What a nanobody needs to hold a TonB C-terminal domain: nineteen mutants, one at a time

The target is a TonB C-terminal domain-containing protein from the Klebsiella/Raoultella group.

Target sequence: MKIPIILLAVALAGCSARPVNTIKFPDRAYQYGVYGTVHVQYDVSNDGRIENIVVNDDDEGFFTKQIVNDMKHWRLEKGHPKKAQKLIVAFERDRVRAKGGFLEN

Starting nanobody, numbered sequentially along the chain: QVQLVESGGGLVQTGDSLRLSCAASGRSLSNSAMGWFRQAPGKERELVAAISGSGDTTYYADFAKGRFTISRDNAKNMLYLRMSSLKPEDTAVYYCAASDDNVISTNREWYDYWGQGTQVTVSS

Folding the sequences together gives this model.
């Protein structure tokens, strides 16, 4: 009996592709069933990097480190710096959802 | 090891101004977010204001907007809070805080280093 090679190849290809400009649900928050909405403000530098992050409404402290670490890997269009961009990140039971930024549901 | 020492607290009257200072030592904090927190008796420590490492980005709690100004002097490794139009509700111990990261957060647990606090008391 042969295990389908297609399942293995799809899993490797799909799992290795990183979606652009995402925020993941933190493992500890998910494990403890902690949900919430966090307000983030940020700047975009001329080289498309995220700077000057301000995190608000993370009262229990479960989300800030994940947000900061993920946003440090964001890459945006070079040559279009922006100030005081706002992002609302909702950590929900089944997904991470965001408004105002570059994230999709 | 980073150490933070606050100064400038005291007893003042309603409507007065006061400037708090925080001297940092151990290493330069020019790439670290810093902030002022306060704690009134029986209340949790709450953010008053925070500032990015460069000083370009600031955050103020609603009660502080228009009355308080946060600033820093990276050459001297100093953080400041100018408080004006003081009210009895501003009575608290004020703490200087710093993070290893250049990220502002309203959550006190984000900050890695804390001063001992300086008492501000505003009389009627």
């Amino acid at each position: 009996m042969k295990i389908p090679i297609i399942l293995l190849a799809v899993a490797l290809a799909g799992c290795s592709a990183r979606p652009v400009n995402t925020i993941k649900f933190p493992d500890r928050a998910y494990q403890y069933g902690v949900y919430g909405t966090v307000h983030v403000q940020y700047d975009v530098s001329n080289d498309g990097r995220i700077e000057n992050i301000v995190v608000n409404d993370d009262d229990e402290g479960f989300f800030t480190k994940q947000i900061v670490n993920d946003m440090k890997h964001w890459r945006l269009e070079k040559g279009h710096p922006k100030k005081a961009q706002k992002l609302i990140v909702a950590f929900e039971r089944d997904r991470v959802r965001a408004k105002g930024g570059f994230l999709e549901n | 090891q980073v150490q933070l020492v606050e100064s400038g607290g005291g007893l003042v009257q309603t409507g007065d101004s006061l400037r708090l200072s925080c001297a940092a030592s151990g290493r330069s904090l020019s790439n670290s977010a810093m902030g002022w927190f306060r704690q009134a008796p029986g209340k949790e420590r709450e953010l008053v204001a925070a500032i990015s490492g460069s000083g370009d980005t600031t955050y103020y709690a609603d009660f502080a907007k228009g009355r308080f100004t946060i600033s820093r002097d990276n050459a001297k490794n100093m953080l400041y809070l100018r408080m004006s139009s003081l009210k009895p509700e501003d009575t608290a111990v004020y703490y200087c805080a710093a993070s290893d990261d250049n990220v502002i957060s309203t959550n006190r647990e984000w900050y890695d280093y804390w001063g001992q606090g300086t008492q501000v008391t505003v009389s009627s």

Every structure and binding effect described here is a model prediction rather than a measurement, so experiments could show something different.

1. Scored Ser105 to Asp together with Glu109 to Leu. Predicted verdict: a large loss, so the starting design stayed as the reference. Both residues sit in CDR3, the nanobody's third binding loop. In the reference, Ser105 lightly touched the target's Val55 and Thr64, and Glu109 grazed the target's Glu60. With both changed, the model could not settle on a binding arrangement. A charged side chain may suit the spot beside Val55 poorly, but the pair was tested together, so neither substitution can be singled out.

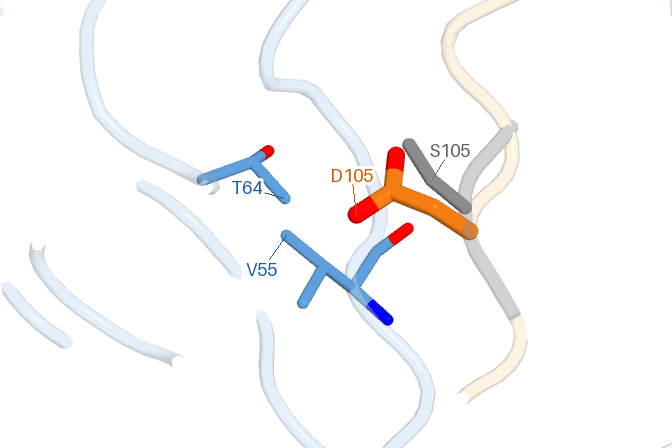
Ser105 to Asp, with the old side chain in gray, the new one in orange and the target's Val55 and Thr64 in blue; the mutant is laid onto the earlier design's pose. Here and below, any dashes link polar atoms that lie close in one sampled model; the text counts only contacts that most of the models share.

2. Tyr59 to Arg is likely a major setback, by prediction, and the reference was unchanged. Tyr59 belongs to CDR2, the second binding loop. It rested against the target's Val54 and hydrogen-bonded to the target's Asn56. The arginine mutant gave no reliable pose, so its new contacts cannot be read. A plausible reason is that arginine lacks the aromatic ring that lay against Val54 and brings a charge instead.

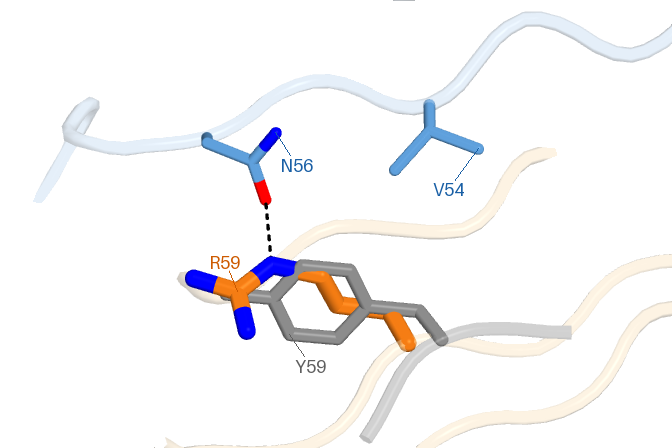
Tyr59 to Arg, shown with the target's Val54 and Asn56.

3. Mutant: Asp101 to Glu plus Ile104 to Ser; predicted classification: affinity-reducing, by a plain margin. The starting design remained the reference. In CDR3, Asp101 formed a salt bridge with the target's Lys72. Ile104 paired backbone to backbone with the target's Ile53 and Val55, while its side chain lay on Val54. Neither new residue could be placed with confidence. Glutamate keeps the negative charge on a longer side chain, whereas serine gives up most of isoleucine's greasy surface, which may matter beside Val54. The pair alone cannot say which change cost more.

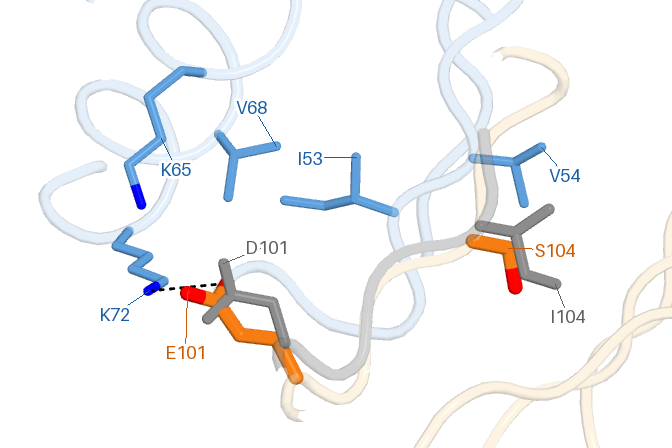
Asp101 to Glu and Ile104 to Ser, shown with the target's Ile53, Val54, Lys65, Val68 and Lys72.

4. Against the target, the Ile104 to Pro variant was predicted to perform far worse than the running best, which was kept. This is the same CDR3 position, with its backbone pairing to the target's Ile53 and Val55 and its side chain on Val54. With proline there, the modelled interface was no longer dependable. Proline has no backbone N–H and a restricted shape, so it was probably a poor replacement where the backbone itself does much of the binding.

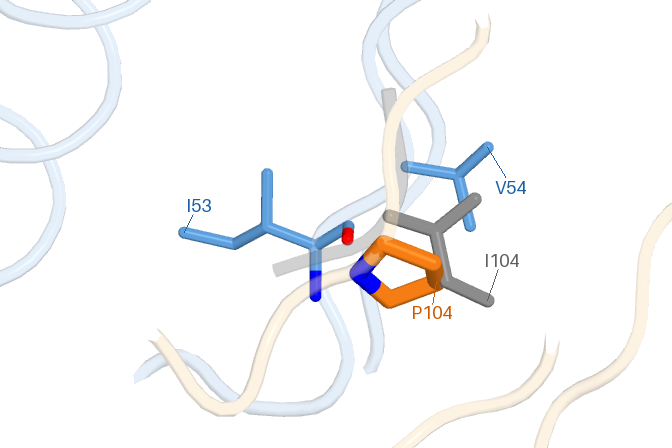
Ile104 to Pro, laid onto the earlier design's pose, with the target's Ile53 and Val54.

5. Predicted engagement of the target by the Ile104 to Trp variant waned sharply, and the reference held. Isoleucine had combined backbone hydrogen bonds to the target's Ile53 and Val55 with greasy contact on Val54. Tryptophan is also largely hydrophobic, yet the model found no trustworthy placement for it. Its much greater bulk may be more than this spot can take.

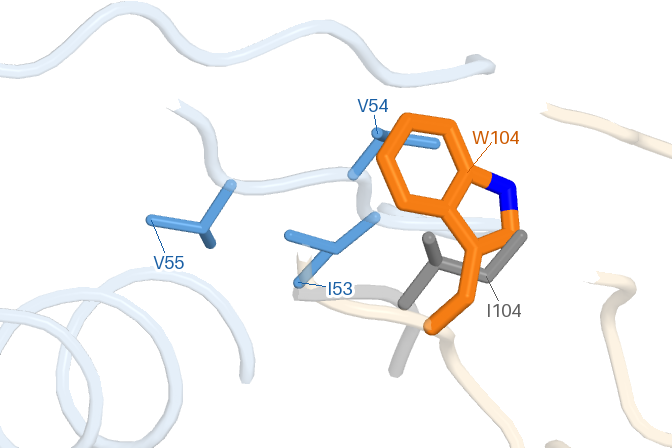
Ile104 to Trp, laid onto the earlier design's pose, with the target's Ile53, Val54 and Val55.

6. So, the variant with Ser54 to Gly and Ser99 to Asp versus the running best: the variant is predicted to bind tighter, by a plain margin. It became the new reference. Ser54 lies in CDR2 and Ser99 at the start of CDR3, and neither had a lasting contact with the target before or after. What appeared was a salt bridge between the nanobody's Asp56, itself unaltered, and the target's Lys83. The effect may therefore be indirect, but the contacts do not show how it arose or which substitution mattered.

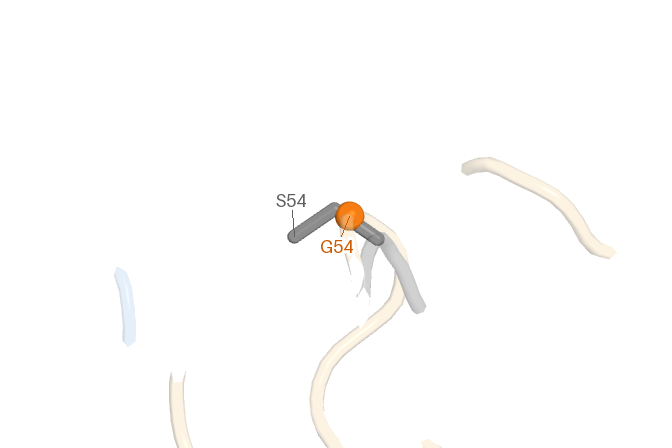
Ser54 to Gly in CDR2, where no target residue is close enough to be drawn.

7. Scored Ile104 to Trp once more, now on the new reference. Predicted verdict: a large loss, and the reference stayed put. Isoleucine still made its backbone bonds to the target's Ile53 and Val55 and still covered Val54. Tryptophan again left the model without a firm pose. The altered background did not rescue it, which fits the idea that the side chain is simply too large here.

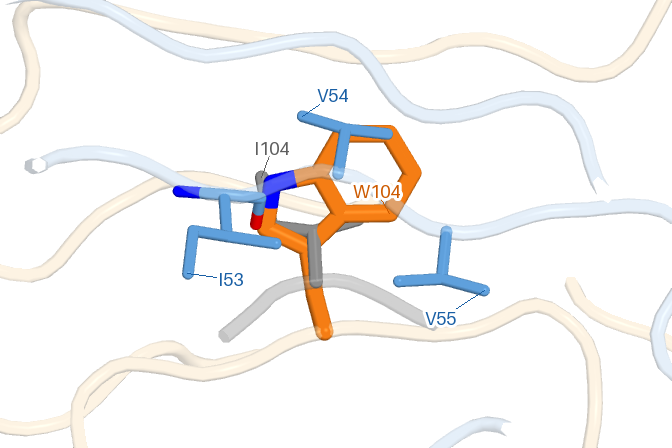
Ile104 to Trp on the newer background, laid onto the earlier design's pose, with the target's Ile53, Val54 and Val55.

8. Ile104 to Ser, this time on its own, is likely a severe setback, according to the model. The reference from mutant 6 was retained. The original isoleucine had the same backbone pairing with the target's Ile53 and Val55 and the same contact with Val54. Serine's interactions could not be modelled reliably. It is small and polar, so it probably offers Val54 too little greasy surface. Here the predicted loss belongs to serine alone, with no second substitution to share it.

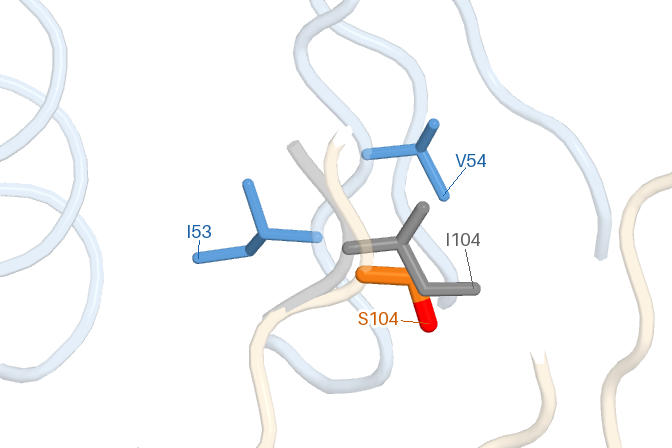
Ile104 to Ser, shown with the target's Ile53 and Val54.

9. Mutant: Tyr59 to Gln; predicted classification: affinity-reducing, by a plain margin, with the reference unchanged. In this reference, Tyr59 of CDR2 made only light contact with the target's Val54 and Asn56. Glutamine gained a hydrogen bond to Asn56, but the neighboring Thr57 lost its packing against the target's Asn52. One new polar contact apparently did not make up for losing the aromatic ring and that nearby packing.

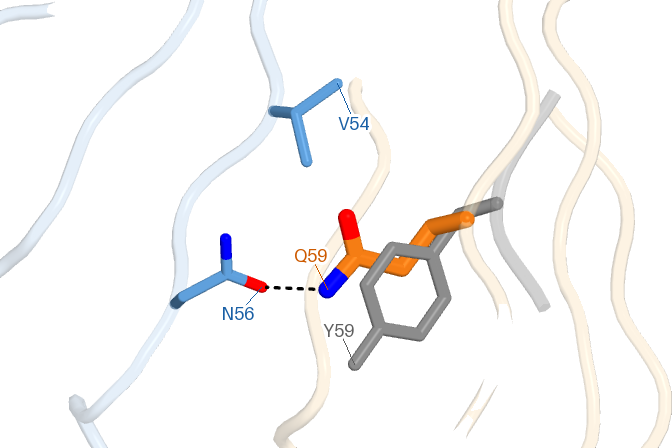
Tyr59 to Gln, shown with the target's Val54 and Asn56.

10. Against the target, the Val103 to Tyr variant was predicted to perform far worse than the running best, which carried on. Val103, in CDR3, nestled against two greasy target residues, Ile53 and Val68. With tyrosine, no credible interface emerged from the model. Tyrosine is much larger than valine and carries a polar hydroxyl, so it likely fits poorly in a place that held a compact hydrophobic side chain.

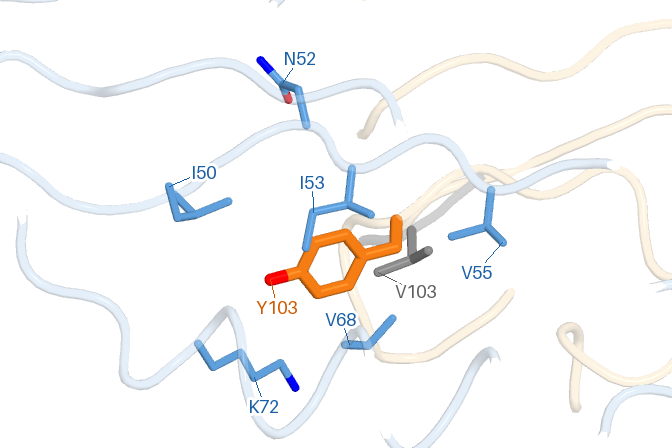
Val103 to Tyr, laid onto the earlier design's pose, with the target's Ile50, Asn52, Ile53, Val55, Val68 and Lys72.

11. Predicted engagement of the target by the Gly53 to Trp variant intensified by a plain margin, making it the new reference. Position 53 is in CDR2, and neither glycine nor tryptophan held a steady contact with the target. The recorded change lay elsewhere: Asn102, in CDR3, gained a hydrogen bond to the target's Asn52. Tryptophan may act indirectly, but the contacts do not explain how.

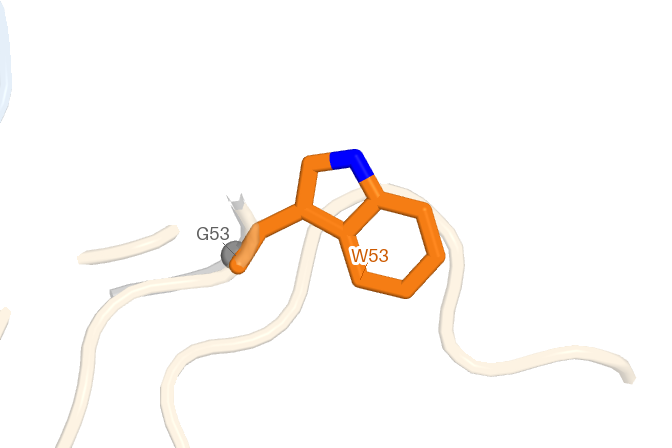
Gly53 to Trp in CDR2, where no target residue is close enough to be drawn.

12. So, the Val103 to Ile variant versus the running best: the variant is predicted to bind much weaker, and the reference from mutant 11 was kept. Valine had been packed against the target's Ile53 and Val68. Isoleucine is equally greasy and only slightly larger, yet the model lost confidence in the pose. Since polarity barely changes, the added size is the likelier problem.

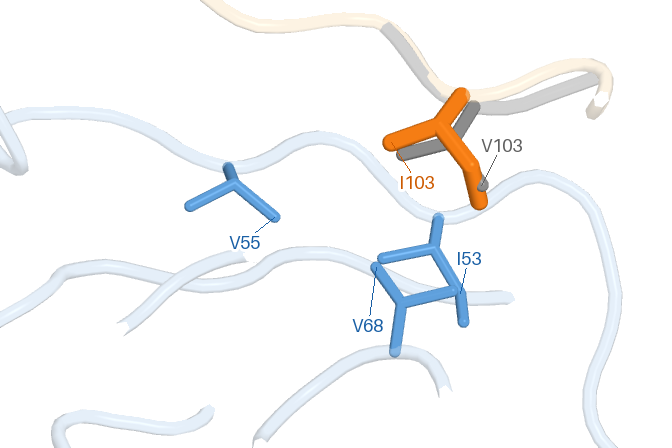
Val103 to Ile, shown with the target's Ile53, Val55 and Val68.

13. Scored Thr57 to Ser. Predicted verdict: a plain loss, leaving the reference in place. Thr57, in CDR2, brushed the target's Gln41, Asp43, Asn52 and Val54. Serine kept light contact with all of these except Gln41. The two side chains share a hydroxyl, but serine lacks threonine's methyl group, and that small loss of surface may contribute. The contacts changed too little to offer a fuller explanation.

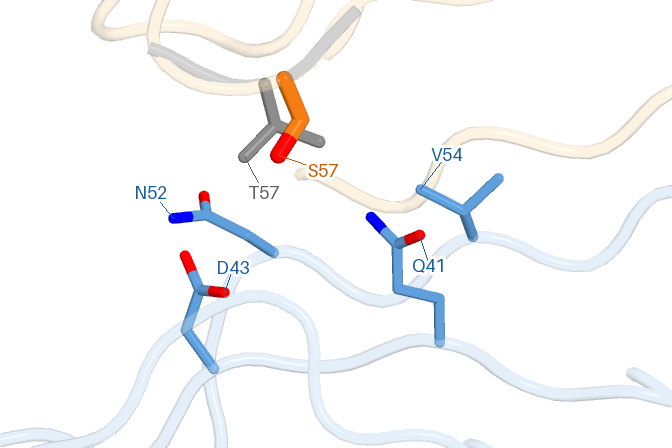
Thr57 to Ser, shown with the target's Gln41, Asp43, Asn52 and Val54.

14. Tyr59 to Gly with Ser105 to Thr is likely a major setback, in the model's estimate, and the reference did not change. Tyr59 had been lying against the target's Asn56, while Ser105 lightly touched Val55 and Thr64. Neither replacement had a dependable position. Glycine removes the whole aromatic side chain, which could plausibly hurt, whereas threonine is a modest enlargement. Because the two were combined, their shares of the loss remain unknown.

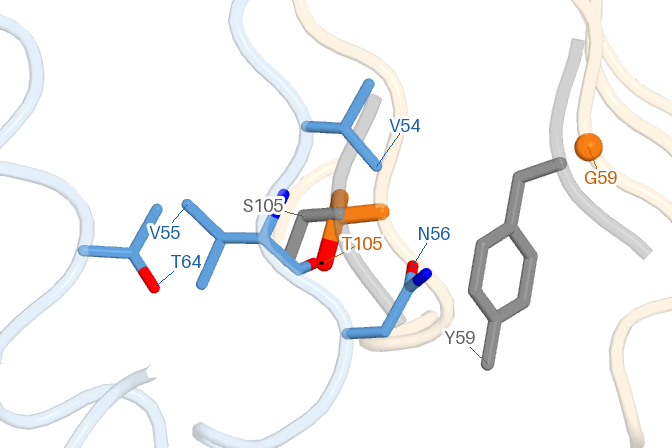
Tyr59 to Gly and Ser105 to Thr, shown with the target's Val54, Val55, Asn56 and Thr64.

15. Mutant: Asp101 to Leu plus Asn107 to Asp; predicted classification: strongly affinity-reducing. The reference stood. Asp101 had its salt bridge to the target's Lys72, and the side chain of Asn107 hydrogen-bonded to the backbone of the target's Asp58. No convincing pose was found for the double mutant. Leucine cannot form a salt bridge, and aspartate adds negative charge near an acidic stretch of the target. Either change could be harmful, but the test does not separate them.

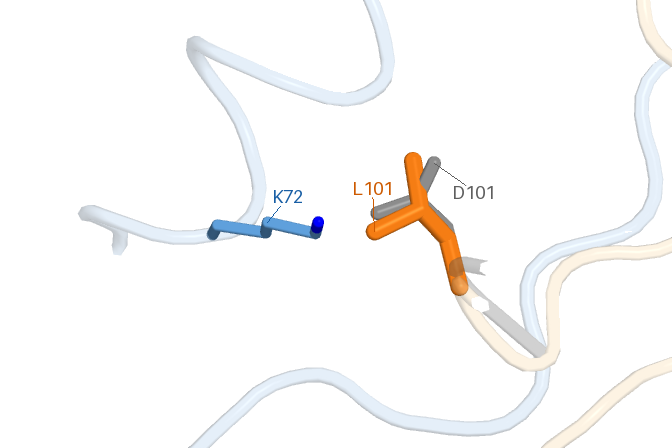
Asp101 to Leu, laid onto the earlier design's pose, with the target's Lys72.

16. Against the target, the Asn107 to Ser variant was predicted to perform far better than the running best, and it took over as the reference. Asparagine's hydrogen bond to the backbone of the target's Asp58 gave way to serine packing against that residue. Nearby, Ser105 gained a hydrogen bond and packing with the target's Thr64, and the Thr106 side chain gained a hydrogen bond to the backbone of Asp58. The smaller serine may let this part of CDR3 sit closer to the target.

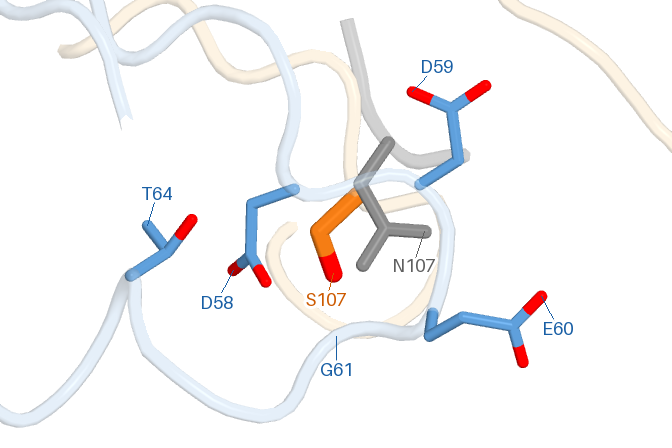
Asn107 to Ser, shown with the target's Asp58, Asp59, Glu60, Gly61 and Thr64.

17. Predicted engagement of the target by the Val103 to Ile variant waned by a plain margin on this newer background, so the reference from mutant 16 was kept. Unlike in mutant 12, the interface could be modelled. Isoleucine packed against the target's Ile53 and Val68 just as valine had, and Tyr59 even gained packing on Asn56. The listed contacts therefore do not explain the loss, though a slightly oversized side chain remains a possibility.

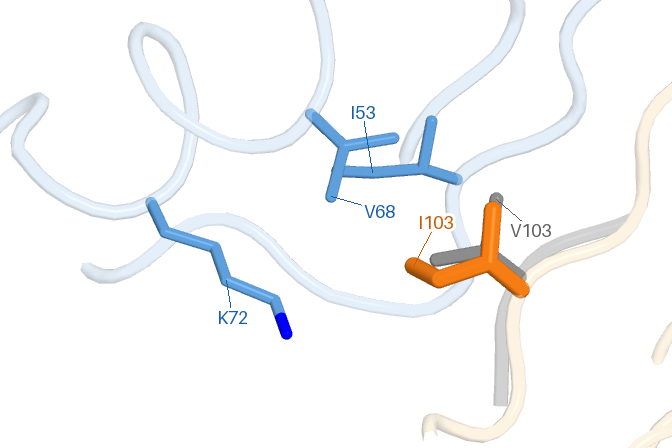
Val103 to Ile on the newer background, shown with the target's Ile53, Val68 and Lys72.

18. So, the variant with Asn102 to Glu and Ile104 to Met versus the running best: the variant is predicted to bind much weaker, and the reference was retained. Asn102 had been hydrogen-bonded to the target's Asn52, while Ile104 supplied its backbone pairing and its cover over Val54. The model could not place either new side chain securely. Glutamate introduces a charge, and methionine is greasy but longer and more flexible than isoleucine. Which of them did the damage is unresolved.

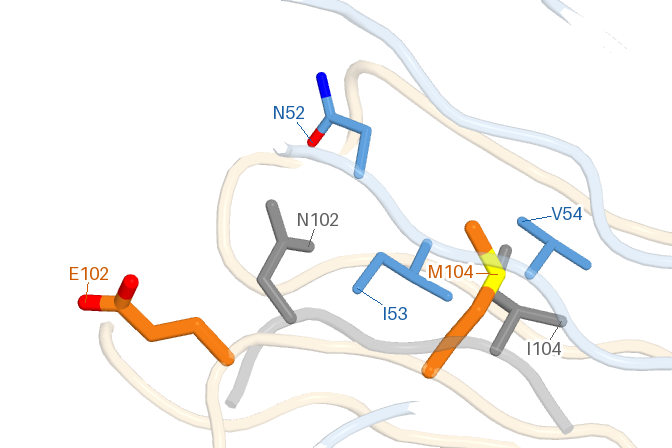
Asn102 to Glu and Ile104 to Met, shown with the target's Asn52, Ile53 and Val54.

19. Scored Asn102 to Leu. Predicted verdict: a large loss, so the reference stayed as it was. Asn102 had its hydrogen bond to the target's Asn52. Leucine is similar in size but has no polar group to replace that bond, and the modelled pose became unreliable. Losing the polar partner is the simplest likely reason.

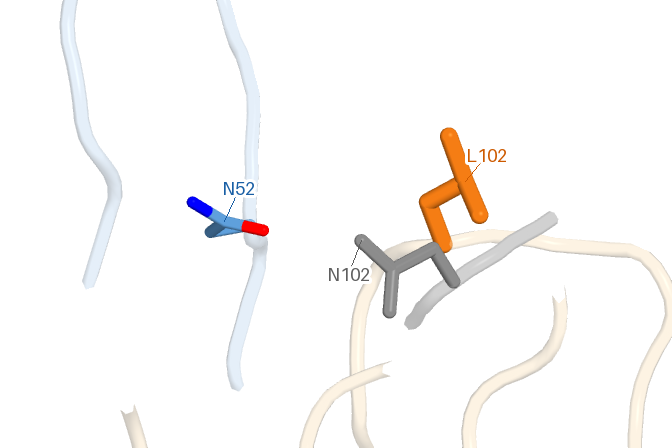
Asn102 to Leu, laid onto the earlier design's pose, with the target's Asn52.

The best predicted design is therefore mutant 16. It carries Gly53 to Trp, Ser54 to Gly, Ser99 to Asp and Asn107 to Ser, and it is expected to bind far better than the starting nanobody.

Final nanobody: QVQLVESGGGLVQTGDSLRLSCAASGRSLSNSAMGWFRQAPGKERELVAAISWGGDTTYYADFAKGRFTISRDNAKNMLYLRMSSLKPEDTAVYYCAADDDNVISTSREWYDYWGQGTQVTVSS

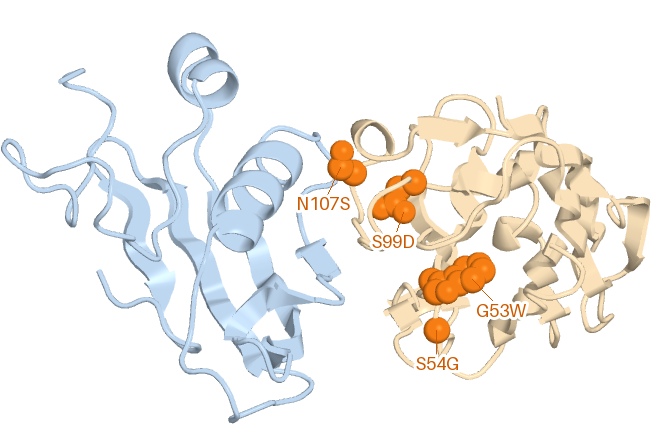
The whole final complex, with the target in pale blue, the nanobody in pale orange and the side chains that differ from the start as orange spheres.

What this target wants from a binder, as far as the predictions go, is a CDR3 that fits closely and changes character along its length. At its center, the predictions favor a compact, greasy side chain at 103, facing the target's Ile53 and Val68. Valine did better than tyrosine and isoleucine, so even small increases in size look risky. Position 104 favors isoleucine, which covers Val54 while its backbone pairs with Ile53 and Val55. Serine, proline and tryptophan each fared worse there alone, and methionine fared worse alongside another change.

Around that center, charge and polarity matter. Asp101 faces Lys72, and keeping a negative charge there seems sensible, although that position was changed only in pairs. Asn102 suits the target's Asn52, and leucine was a poor substitute. Near the target's acidic stretch at Asp57 to Glu60, a small, uncharged serine at 107 is favored, while added negative charge is a reasonable thing to avoid, though it was tried only in combination. Thr106 and Trp110 also carry modelled contacts, with Asn56 to Asp59 and with Thr64, Lys65 and Val68 respectively, but neither was varied. Glu109 pairs with Arg28 in the final model, and its only substitution came with another.

CDR2 plays a supporting part. The predictions favor threonine at 57 and an aromatic tyrosine at 59, even where their contacts are light. Asp56 can reach Lys83. The gains that came with changes at 53, 54 and 99 show that residues without steady target contact can still matter, for reasons these models leave open.